Interviewer: What chemical problem does this site pose?

Designer: The target, a DUF1318 domain-containing protein from Robiginitomaculum sp., presents a largely helical surface where greasy side chains sit among charged ones. A binder has to cover the first kind without stranding the second. Every structure and verdict here comes from computation, with no affinity measured.

Interviewer: The target sequence is: MMKLATKFTSAVLALSLSVGGFALSASYASVAMAQTTSSKAIVDQAKTDNLVGERIDGYLALVNANAPAHVQAAVNEINIRRKSVYTKLARSGGTEVAVIARLSGEKLIAKAAPSTKIMGDDGVWRTR

The starting nanobody is: EVQLVESGGGLVQAGGSLRLSCVASGITLKNKSLAWYRQPPGNERDWVATIYKKLSMDADSVKGRFTVSRDNAKNTLYLQMNSLEPEDTATYYCWDRERKIWGQGTLVTVSS

Structure prediction before any mutation:
């Protein structure tokens, strides 16, 4: 008897009840899957699909301006979160947000998967 | 001509320390984005640390053990490596991102 399966079942039922029963009778599994999709997951897939890339200045950007709206929204959300982190680090380090963001961009580009689109100082997209 | 020349590599026992230097000629290092990379035997080059302005950031694998610094008066980039482990064995390179210039590398071997 696996405790993990029991927790999974209980968590799914709790989520179903908290959503108030809307559309749960017909496709609650699909709604639950959509609700658990995170901006990180959307961006990770979009990087694999070459829709999103890493800039040296520490922020994500759309490689193609015609990217789906949910990809744009995920990029915007993650950039807001990144800026918040960079701001806290800049205060702690007695420096500007842009300096922290650039250093983080260097790290993020260096760690990116080989197929990832990256943008350096010249503003040109390249495959890593 | 612009050159980056690394030195300070060698053989060291696990738990030991080394300090690598990268001396630049033909370019001033002040305010440049400068990095250390390493290439373990049979592997790709891996990012180690970057210094930009007065601050730096490092790879998680070396956090707390390695420190990058810069001496603008000597036009030199440093990598202080402490608590060395066999997995730190690699050729270490300095890198100037703006000019896209690598140094020749210095070999660090960490024995058990």
């Amino acid at each position: 008897m696996m405790k993990l399966a029991t927790k999974f079942t209980s968590a799914v039922l709790a989520l179903s009840l908290s959503v108030g029963g809307f559309a749960l009778s017909a496709s609650y599994a699909s709604v639950a899957m959509a609700q658990t999709t995170s901006s990180k997951a959307i961006v990770d897939q979009a990087k694999t699909d070459n829709l999103v890339g890493e800039r040296i200045d520490g922020y994500l950007a759309l490689v193609n301006a015609n990217a789906p709206a949910h990809v744009q929204a995920a990029v915007n959300e993650i950039n807001i979160r990144r800026k918040s982190v960079y701001t806290k680090l800049a205060r702690s380090g007695g420096t500007e947000v842009a300096v922290i963001a650039r250093l983080s961009g260097e790290k993020l580009i260096a760690k990116a998967a080989p197929s990832t689109k990256i943008m350096g100082d010249d503003g040109v997209w390249r495959t890593r | 001509e612009v050159q980056l020349v690394e030195s300070g590599g060698g053989l060291v026992q696990a738990g030991g320390s080394l300090r690598l230097s990268c001396v630049a000629s033909g370019i001033t290092l002040k305010n440049k984005s400068l990095a250390w990379y390493r290439q373990p035997p049979g592997n790709e080059r891996d990012w180690v640390a970057t210094i930009y302005k007065k601050l730096s950031m490092d790879a998680d694998s070396v956090k707390g053990r390695f420190t990058v610094s810069r001496d603008n008066a000597k036009n030199t980039l440093y990598l202080q490596m402490n608590s060395l482990e066999p997995e730190d064995t690699a050729t270490y390179y300095c890198w100037d991102r703006e000019r896209k210039i690598w140094g020749q590398g210095t070999l660090v071997t960490v024995s058990s």

Numbering runs sequentially along each chain rather than by an antibody scheme. Mutations are always in the binder, and each mutant is compared with the template, the best design so far.

Take Y52R. Tyr52, in CDR2, rests against the target's Arg102 and Leu103. Does the mutation favour binding or disfavour it?

Designer: It strongly disfavours predicted binding, and no reliable pose emerges. Arginine probably suffers for removing a ring from the leucine and bringing positive charge near Arg102.

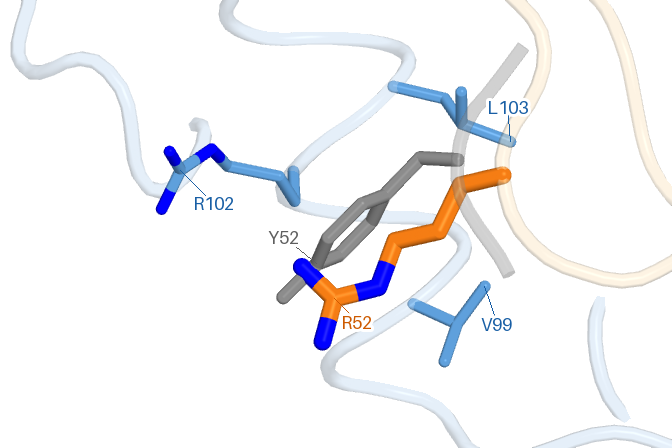
Y52R beside target Val99, Arg102 and Leu103, with the old side chain gray, the new one orange and target residues blue. Dashes in these pictures mark polar contacts in a single prediction; the description keeps to bonds found in a majority of the models.

Interviewer: Glu98, in CDR3, only grazes the target's Asp121. I only have budget for mutants that improve binding. Does E98D qualify?

Designer: It doesn't; predicted binding is flat, so the template stays. Asp98 makes no lasting contact, and the pose shifts, trading some contacts for others. This position seems peripheral.

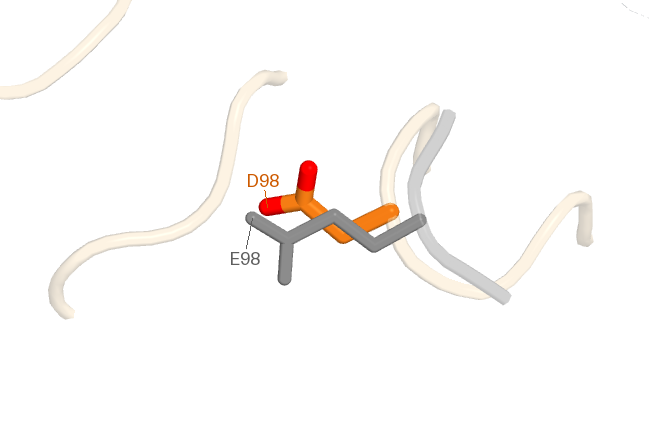
E98D, with the old binder laid onto the new pose and no target residue close enough to draw.

Interviewer: Arg97, also in CDR3, lies against the target's Ile56 and forms a salt bridge with Glu106, though it sits near Arg102. Which binds more tightly, R97S or the template?

Designer: The template, by a wide predicted margin. The mutant has no dependable pose. Serine presumably offers neither the reach nor the charge for those contacts.

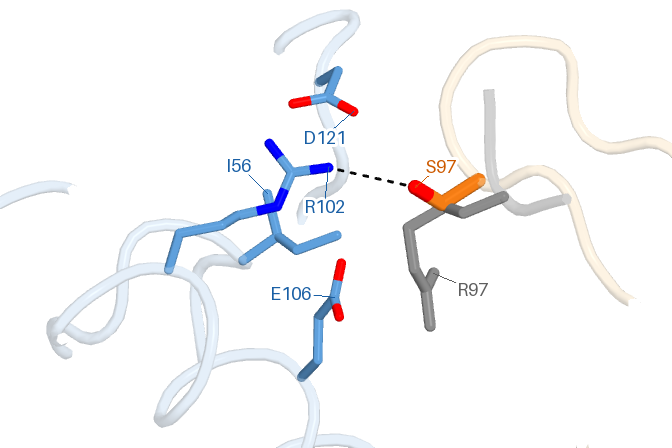
R97S with target Ile56, Arg102, Glu106 and Asp121.

Interviewer: Leu55, in CDR2, touches the target's Thr95. Does L55M gain or lose affinity?

Designer: It gains predicted affinity and becomes the template. Met55 keeps Thr95 and adds the target's Val99, probably because a longer, flexible chain reaches further across the nonpolar surface.

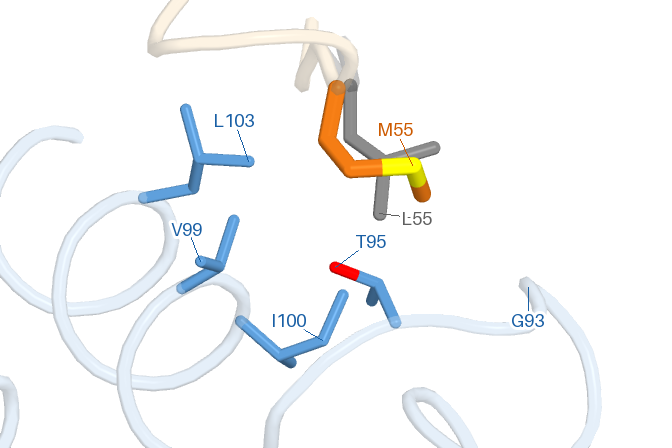
L55M with target Gly93, Thr95, Val99, Ile100 and Leu103.

Interviewer: Now S33T with R97L. Ser33, in CDR1, hydrogen-bonds to the target's Glu106, while Arg97 pairs with that glutamate and touches Ile56. Would swapping to this mutant improve our hit?

Designer: No, it is a large predicted setback, without a trustworthy pose. Losing arginine's charge is a plausible cause, but the two mutations can't be separated.

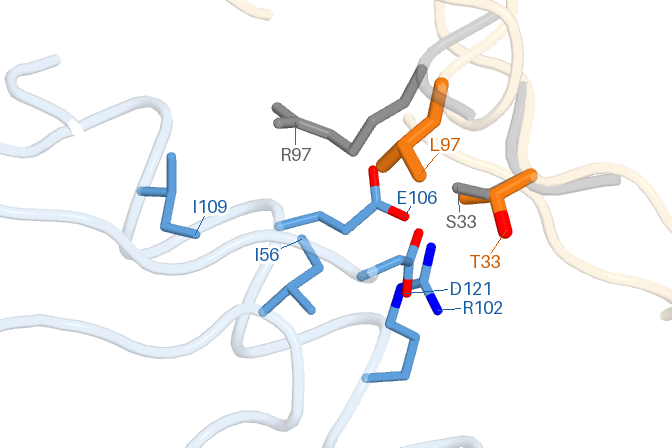
S33T and R97L laid onto the earlier pose, with target Ile56, Arg102, Glu106, Ile109 and Asp121.

Interviewer: R97I alone replaces that same arginine, on the target's Ile56 and Glu106. Is that favourable?

Designer: It is predicted to be unfavourable. Ile97 still touches both residues but cannot form the salt bridge, which suggests that nonpolar bulk does only part of arginine's job.

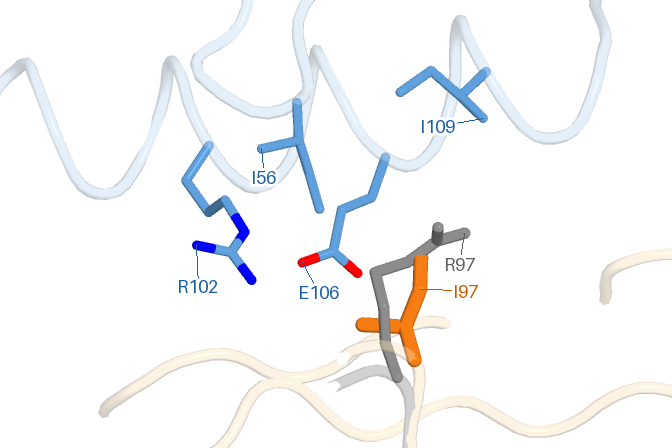
R97I with target Ile56, Arg102, Glu106 and Ile109.

Interviewer: S56I and M57I come together in CDR2. Ser56 just brushes the target's Leu103, and Met57 lies across Leu103, Ser104 and Lys107. Is the pair worth my budget?

Designer: No, predicted binding falls steeply and the pose becomes uncertain. Two stiff, branched side chains may fit this stretch poorly, though either could be responsible.

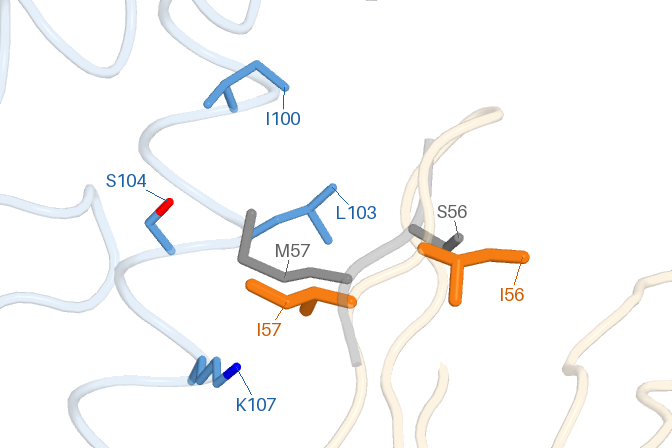
S56I and M57I with target Ile100, Leu103, Ser104 and Lys107.

Interviewer: Consider T50N with Y52W, both in CDR2. Thr50 touches the target's Leu103, and Tyr52 now covers Val99, Arg102 and Leu103. Which binds more tightly, mutant or template?

Designer: The mutant is predicted to, and both mutations carry forward. Asn50 still touches Leu103 and hydrogen-bonds to its backbone and to Glu106, while Trp52 covers the same residues as tyrosine. The pose shifts, bringing Met55 onto the target's Gly93 and breaking Arg97's salt bridge. The new hydrogen bonds and the broader ring could each be helping.

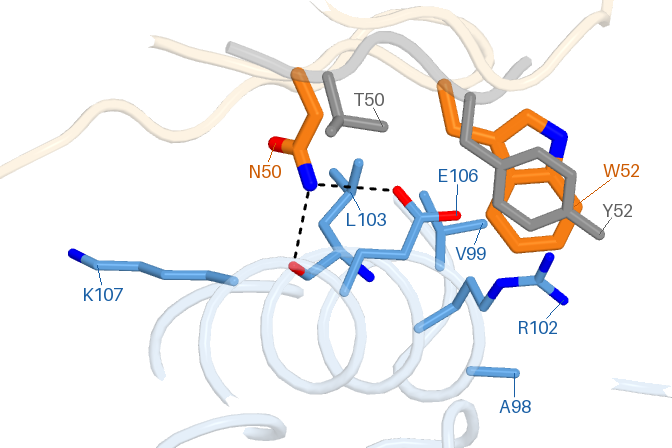
T50N and Y52W with target Ala98, Val99, Arg102, Leu103, Glu106 and Lys107.

Interviewer: In this template Arg97 leans on the target's Ile56 and Glu106, close to Arg102's like charge. Does R97N gain or lose affinity?

Designer: It loses heavily in the prediction, with no convincing pose. Even without the salt bridge, arginine seems to supply a reach or a general attraction that a short, neutral amide lacks.

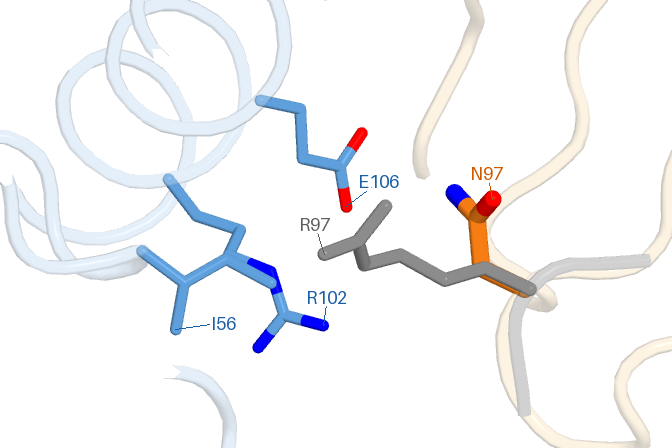
R97N laid onto the earlier pose, with target Ile56, Arg102 and Glu106.

Interviewer: Met57 now sits on the target's Leu103 and Ser104. Would M57H be an improvement?

Designer: No, a major predicted setback, and the binder finds no reliable placement. A rigid, polar ring probably cannot settle against the helix as methionine does.

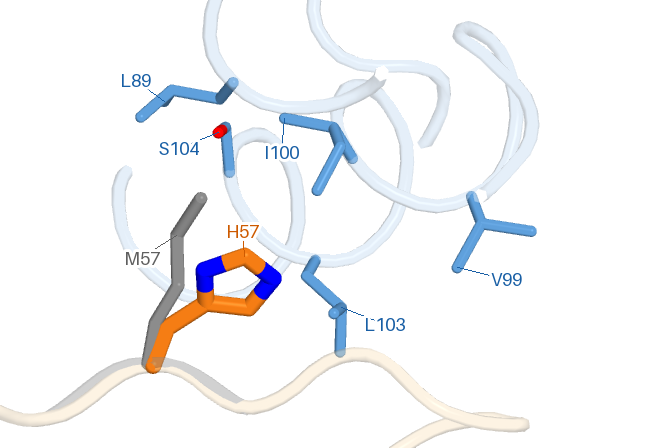
M57H laid onto the earlier pose, with target Leu89, Val99, Ile100, Leu103 and Ser104.

Interviewer: Asp58, in CDR2, has a backbone hydrogen bond with the target's Lys107. Does D58Y favour binding?

Designer: It sharply disfavours predicted binding, leaving no credible pose. The contacts don't explain this, since tyrosine has the same backbone. Aspartate's charge or its effect on local shape may matter.

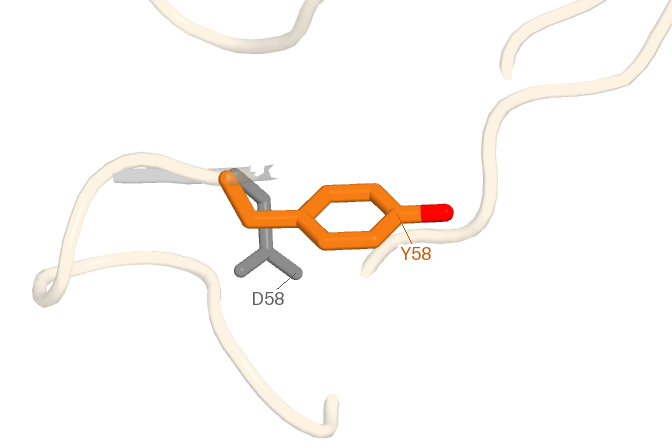
D58Y laid onto the earlier pose, with no target residue close enough to draw.

Interviewer: Asn50 touches the target's Leu103 and hydrogen-bonds to its backbone and to Glu106. Does N50L make my budget?

Designer: It doesn't; predicted binding drops a long way, and the pose is unresolved. Leucine is similar in size but has no side-chain hydrogen bonds to offer, so it probably leaves those polar partners covered and unsatisfied.

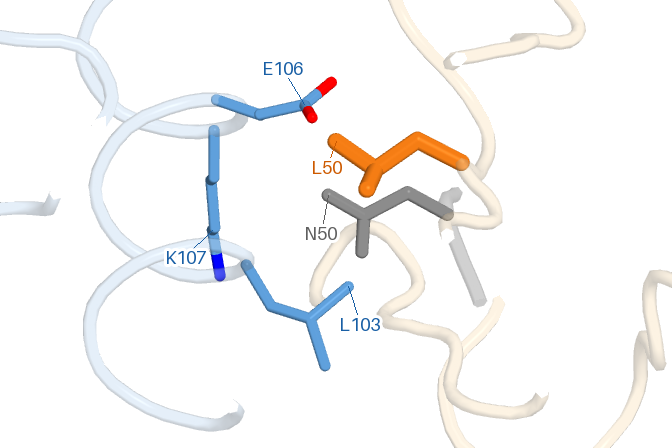
N50L with target Leu103, Glu106 and Lys107.

Interviewer: N50T returns that same asparagine to threonine while keeping Trp52. Which is tighter, mutant or template?

Designer: The template, as modelled. Thr50 hydrogen-bonds to the target's Glu106 but misses the Leu103 backbone. The pose shifts, and Trp52 comes off Leu103, although new contacts form elsewhere. So asparagine contributes in its own right beside Trp52, probably by serving both polar partners.

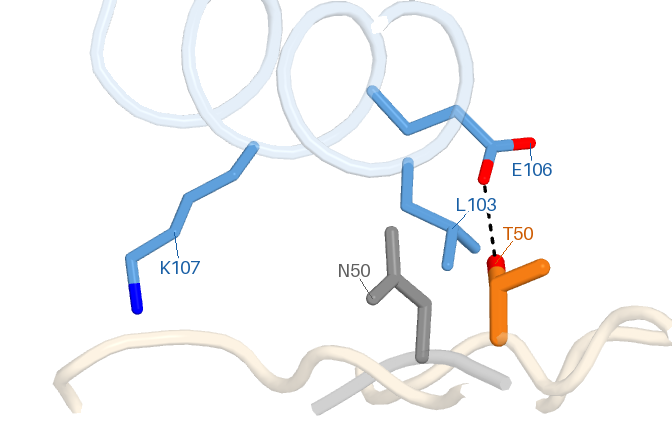
N50T with target Leu103, Glu106 and Lys107.

Interviewer: What about M57I by itself, replacing methionine on the target's Leu103 and Ser104? Does affinity rise or fall?

Designer: Predicted affinity falls. Ile57 keeps Leu103 and exchanges Ser104 for Lys107. Arg97 regains its salt bridge to Glu106, but that doesn't compensate. An unbranched chain seems to fit here better.

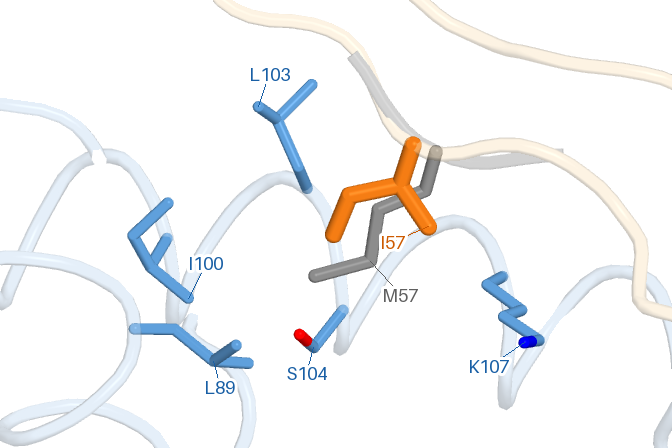
M57I with target Leu89, Ile100, Leu103, Ser104 and Lys107.

Interviewer: And would M57V, at that same contact with Leu103 and Ser104, improve our hit?

Designer: No, the predicted setback is severe, with no dependable pose. Valine is branched like isoleucine and smaller still. Taken with histidine, this suggests the position needs length, flexibility and nonpolar character together.

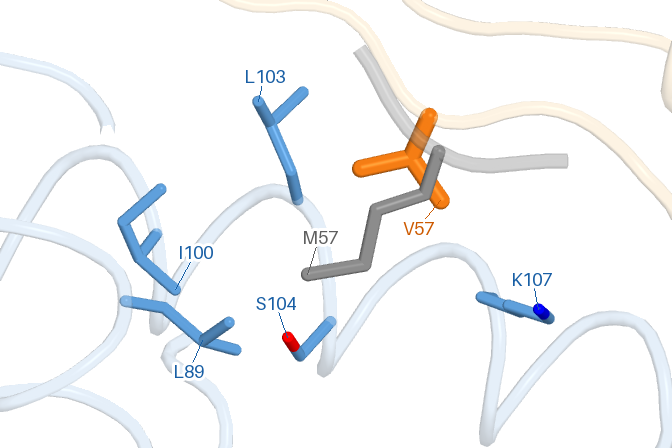
M57V with target Leu89, Ile100, Leu103, Ser104 and Lys107.

Interviewer: D58K reverses the charge of Asp58, whose contact is that backbone bond with the target's Lys107. Favourable or unfavourable?

Designer: Very unfavourable in the prediction, even though the backbone bond survives. Since neutral tyrosine also fares badly, the common cause may be losing an acid near the target's Lys107 and Lys111. No direct side-chain contact confirms that.

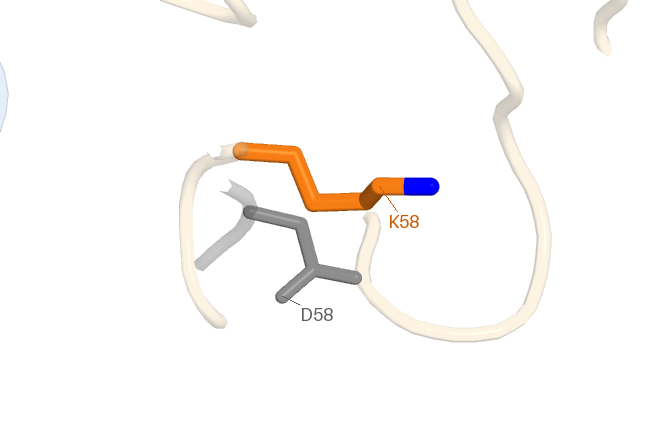
D58K, with no target residue close enough to draw.

Interviewer: I51V comes with K53S, both in CDR2. Ile51 hardly meets the target's Leu103, and Lys53 lies against Val99. Does this mutant qualify for my budget?

Designer: It doesn't; predicted binding is far lower, and no firm pose appears. Serine may give up the cover that lysine's carbon chain provides, or valine may alter the loop's support. The pair doesn't tell us which.

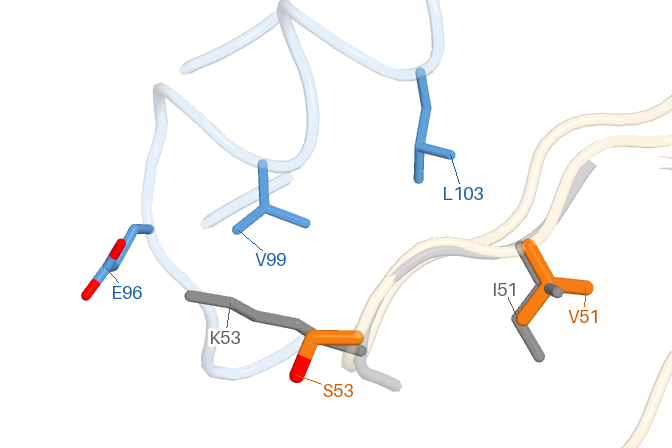
I51V and K53S laid onto the earlier pose, with target Glu96, Val99 and Leu103.

Interviewer: S33I replaces the serine that hydrogen-bonds to the target's Glu106. Which binds more tightly, mutant or template?

Designer: The mutant, by a large predicted margin, so it becomes the template. Ile33 nestles against the target's Arg102 and Leu103. The binder's Trp47 now hydrogen-bonds to Glu106, while Trp52 leaves Arg102 and Lys53 leaves Val99. The likely benefit is added nonpolar cover, at little cost because Trp47 and Asn50 satisfy the glutamate.

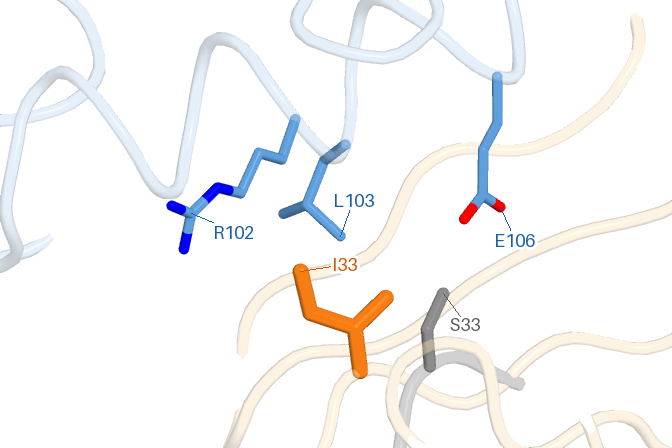
S33I with target Arg102, Leu103 and Glu106.

Interviewer: Arg97 now forms salt bridges with the target's Glu106 and Asp121, and hydrogen-bonds to the backbones of Ile56 and Arg102. Does R97K gain or lose affinity?

Designer: It loses a great deal of predicted affinity. Lys97 keeps the Glu106 salt bridge but gives up Asp121, Ile56 and the backbone bonds, and sits near Arg102's positive charge. Charge alone seems insufficient, as arginine's broad guanidinium group can engage several partners at once.

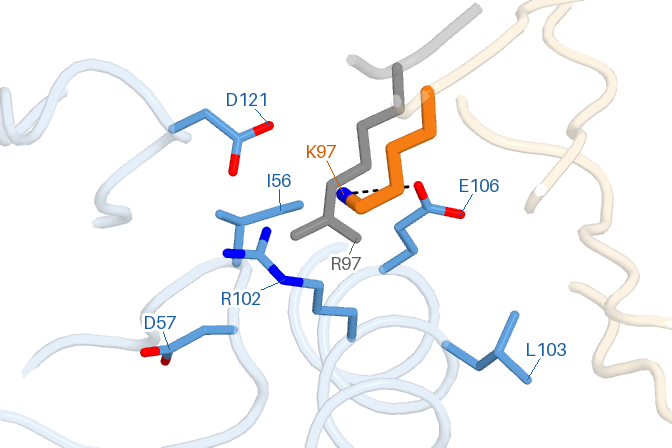
R97K with target Ile56, Asp57, Arg102, Leu103, Glu106 and Asp121.

Interviewer: Which design comes out best overall?

Designer: The one carrying S33I, T50N, Y52W and L55M. It is predicted to bind far better than the starting nanobody, and its interface is modelled with confidence.

Its sequence is: EVQLVESGGGLVQAGGSLRLSCVASGITLKNKILAWYRQPPGNERDWVANIWKKMSMDADSVKGRFTVSRDNAKNTLYLQMNSLEPEDTATYYCWDRERKIWGQGTLVTVSS

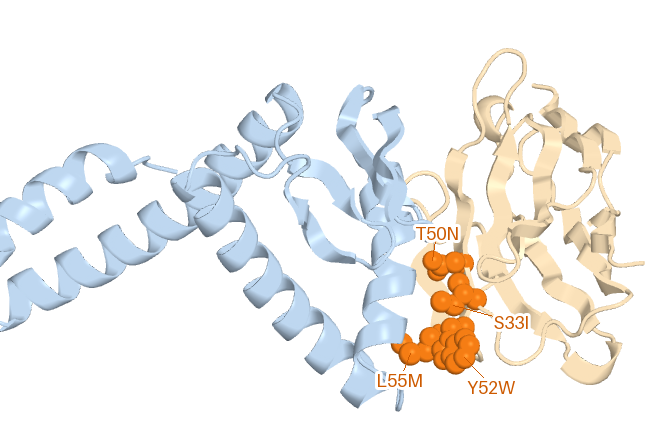
The final complex, with the target pale blue, the binder pale orange and side chains that differ from the start as orange spheres.

Interviewer: So what does this target want from a binder?

Designer: The predictions favour nonpolar cover around the target's Leu103, supplied by the binder's Ile33, Trp52 and Met57, with Met55 extending it to Gly93, Thr95 and Ile100. Flexible methionine does better than leucine at 55 and better than every replacement tried at 57. Tryptophan suits 52, though it is never compared with tyrosine on its own.

They also favour precise polar partners. The binder's Asn50 serves the target's Glu106 and Leu103 backbone, while Arg97 links Glu106, Asp121 and nearby backbone groups. In the framework, Trp47 bonds to Glu106 and Asp60 pairs with Lys107 and Lys111, although neither binder position is varied.

They argue against any of the tried replacements for the binder's Arg97, even lysine, and against arginine at 52, leucine or threonine at 50, and branched or ring side chains at 57. They also favour keeping Asp58, however modest its visible contact.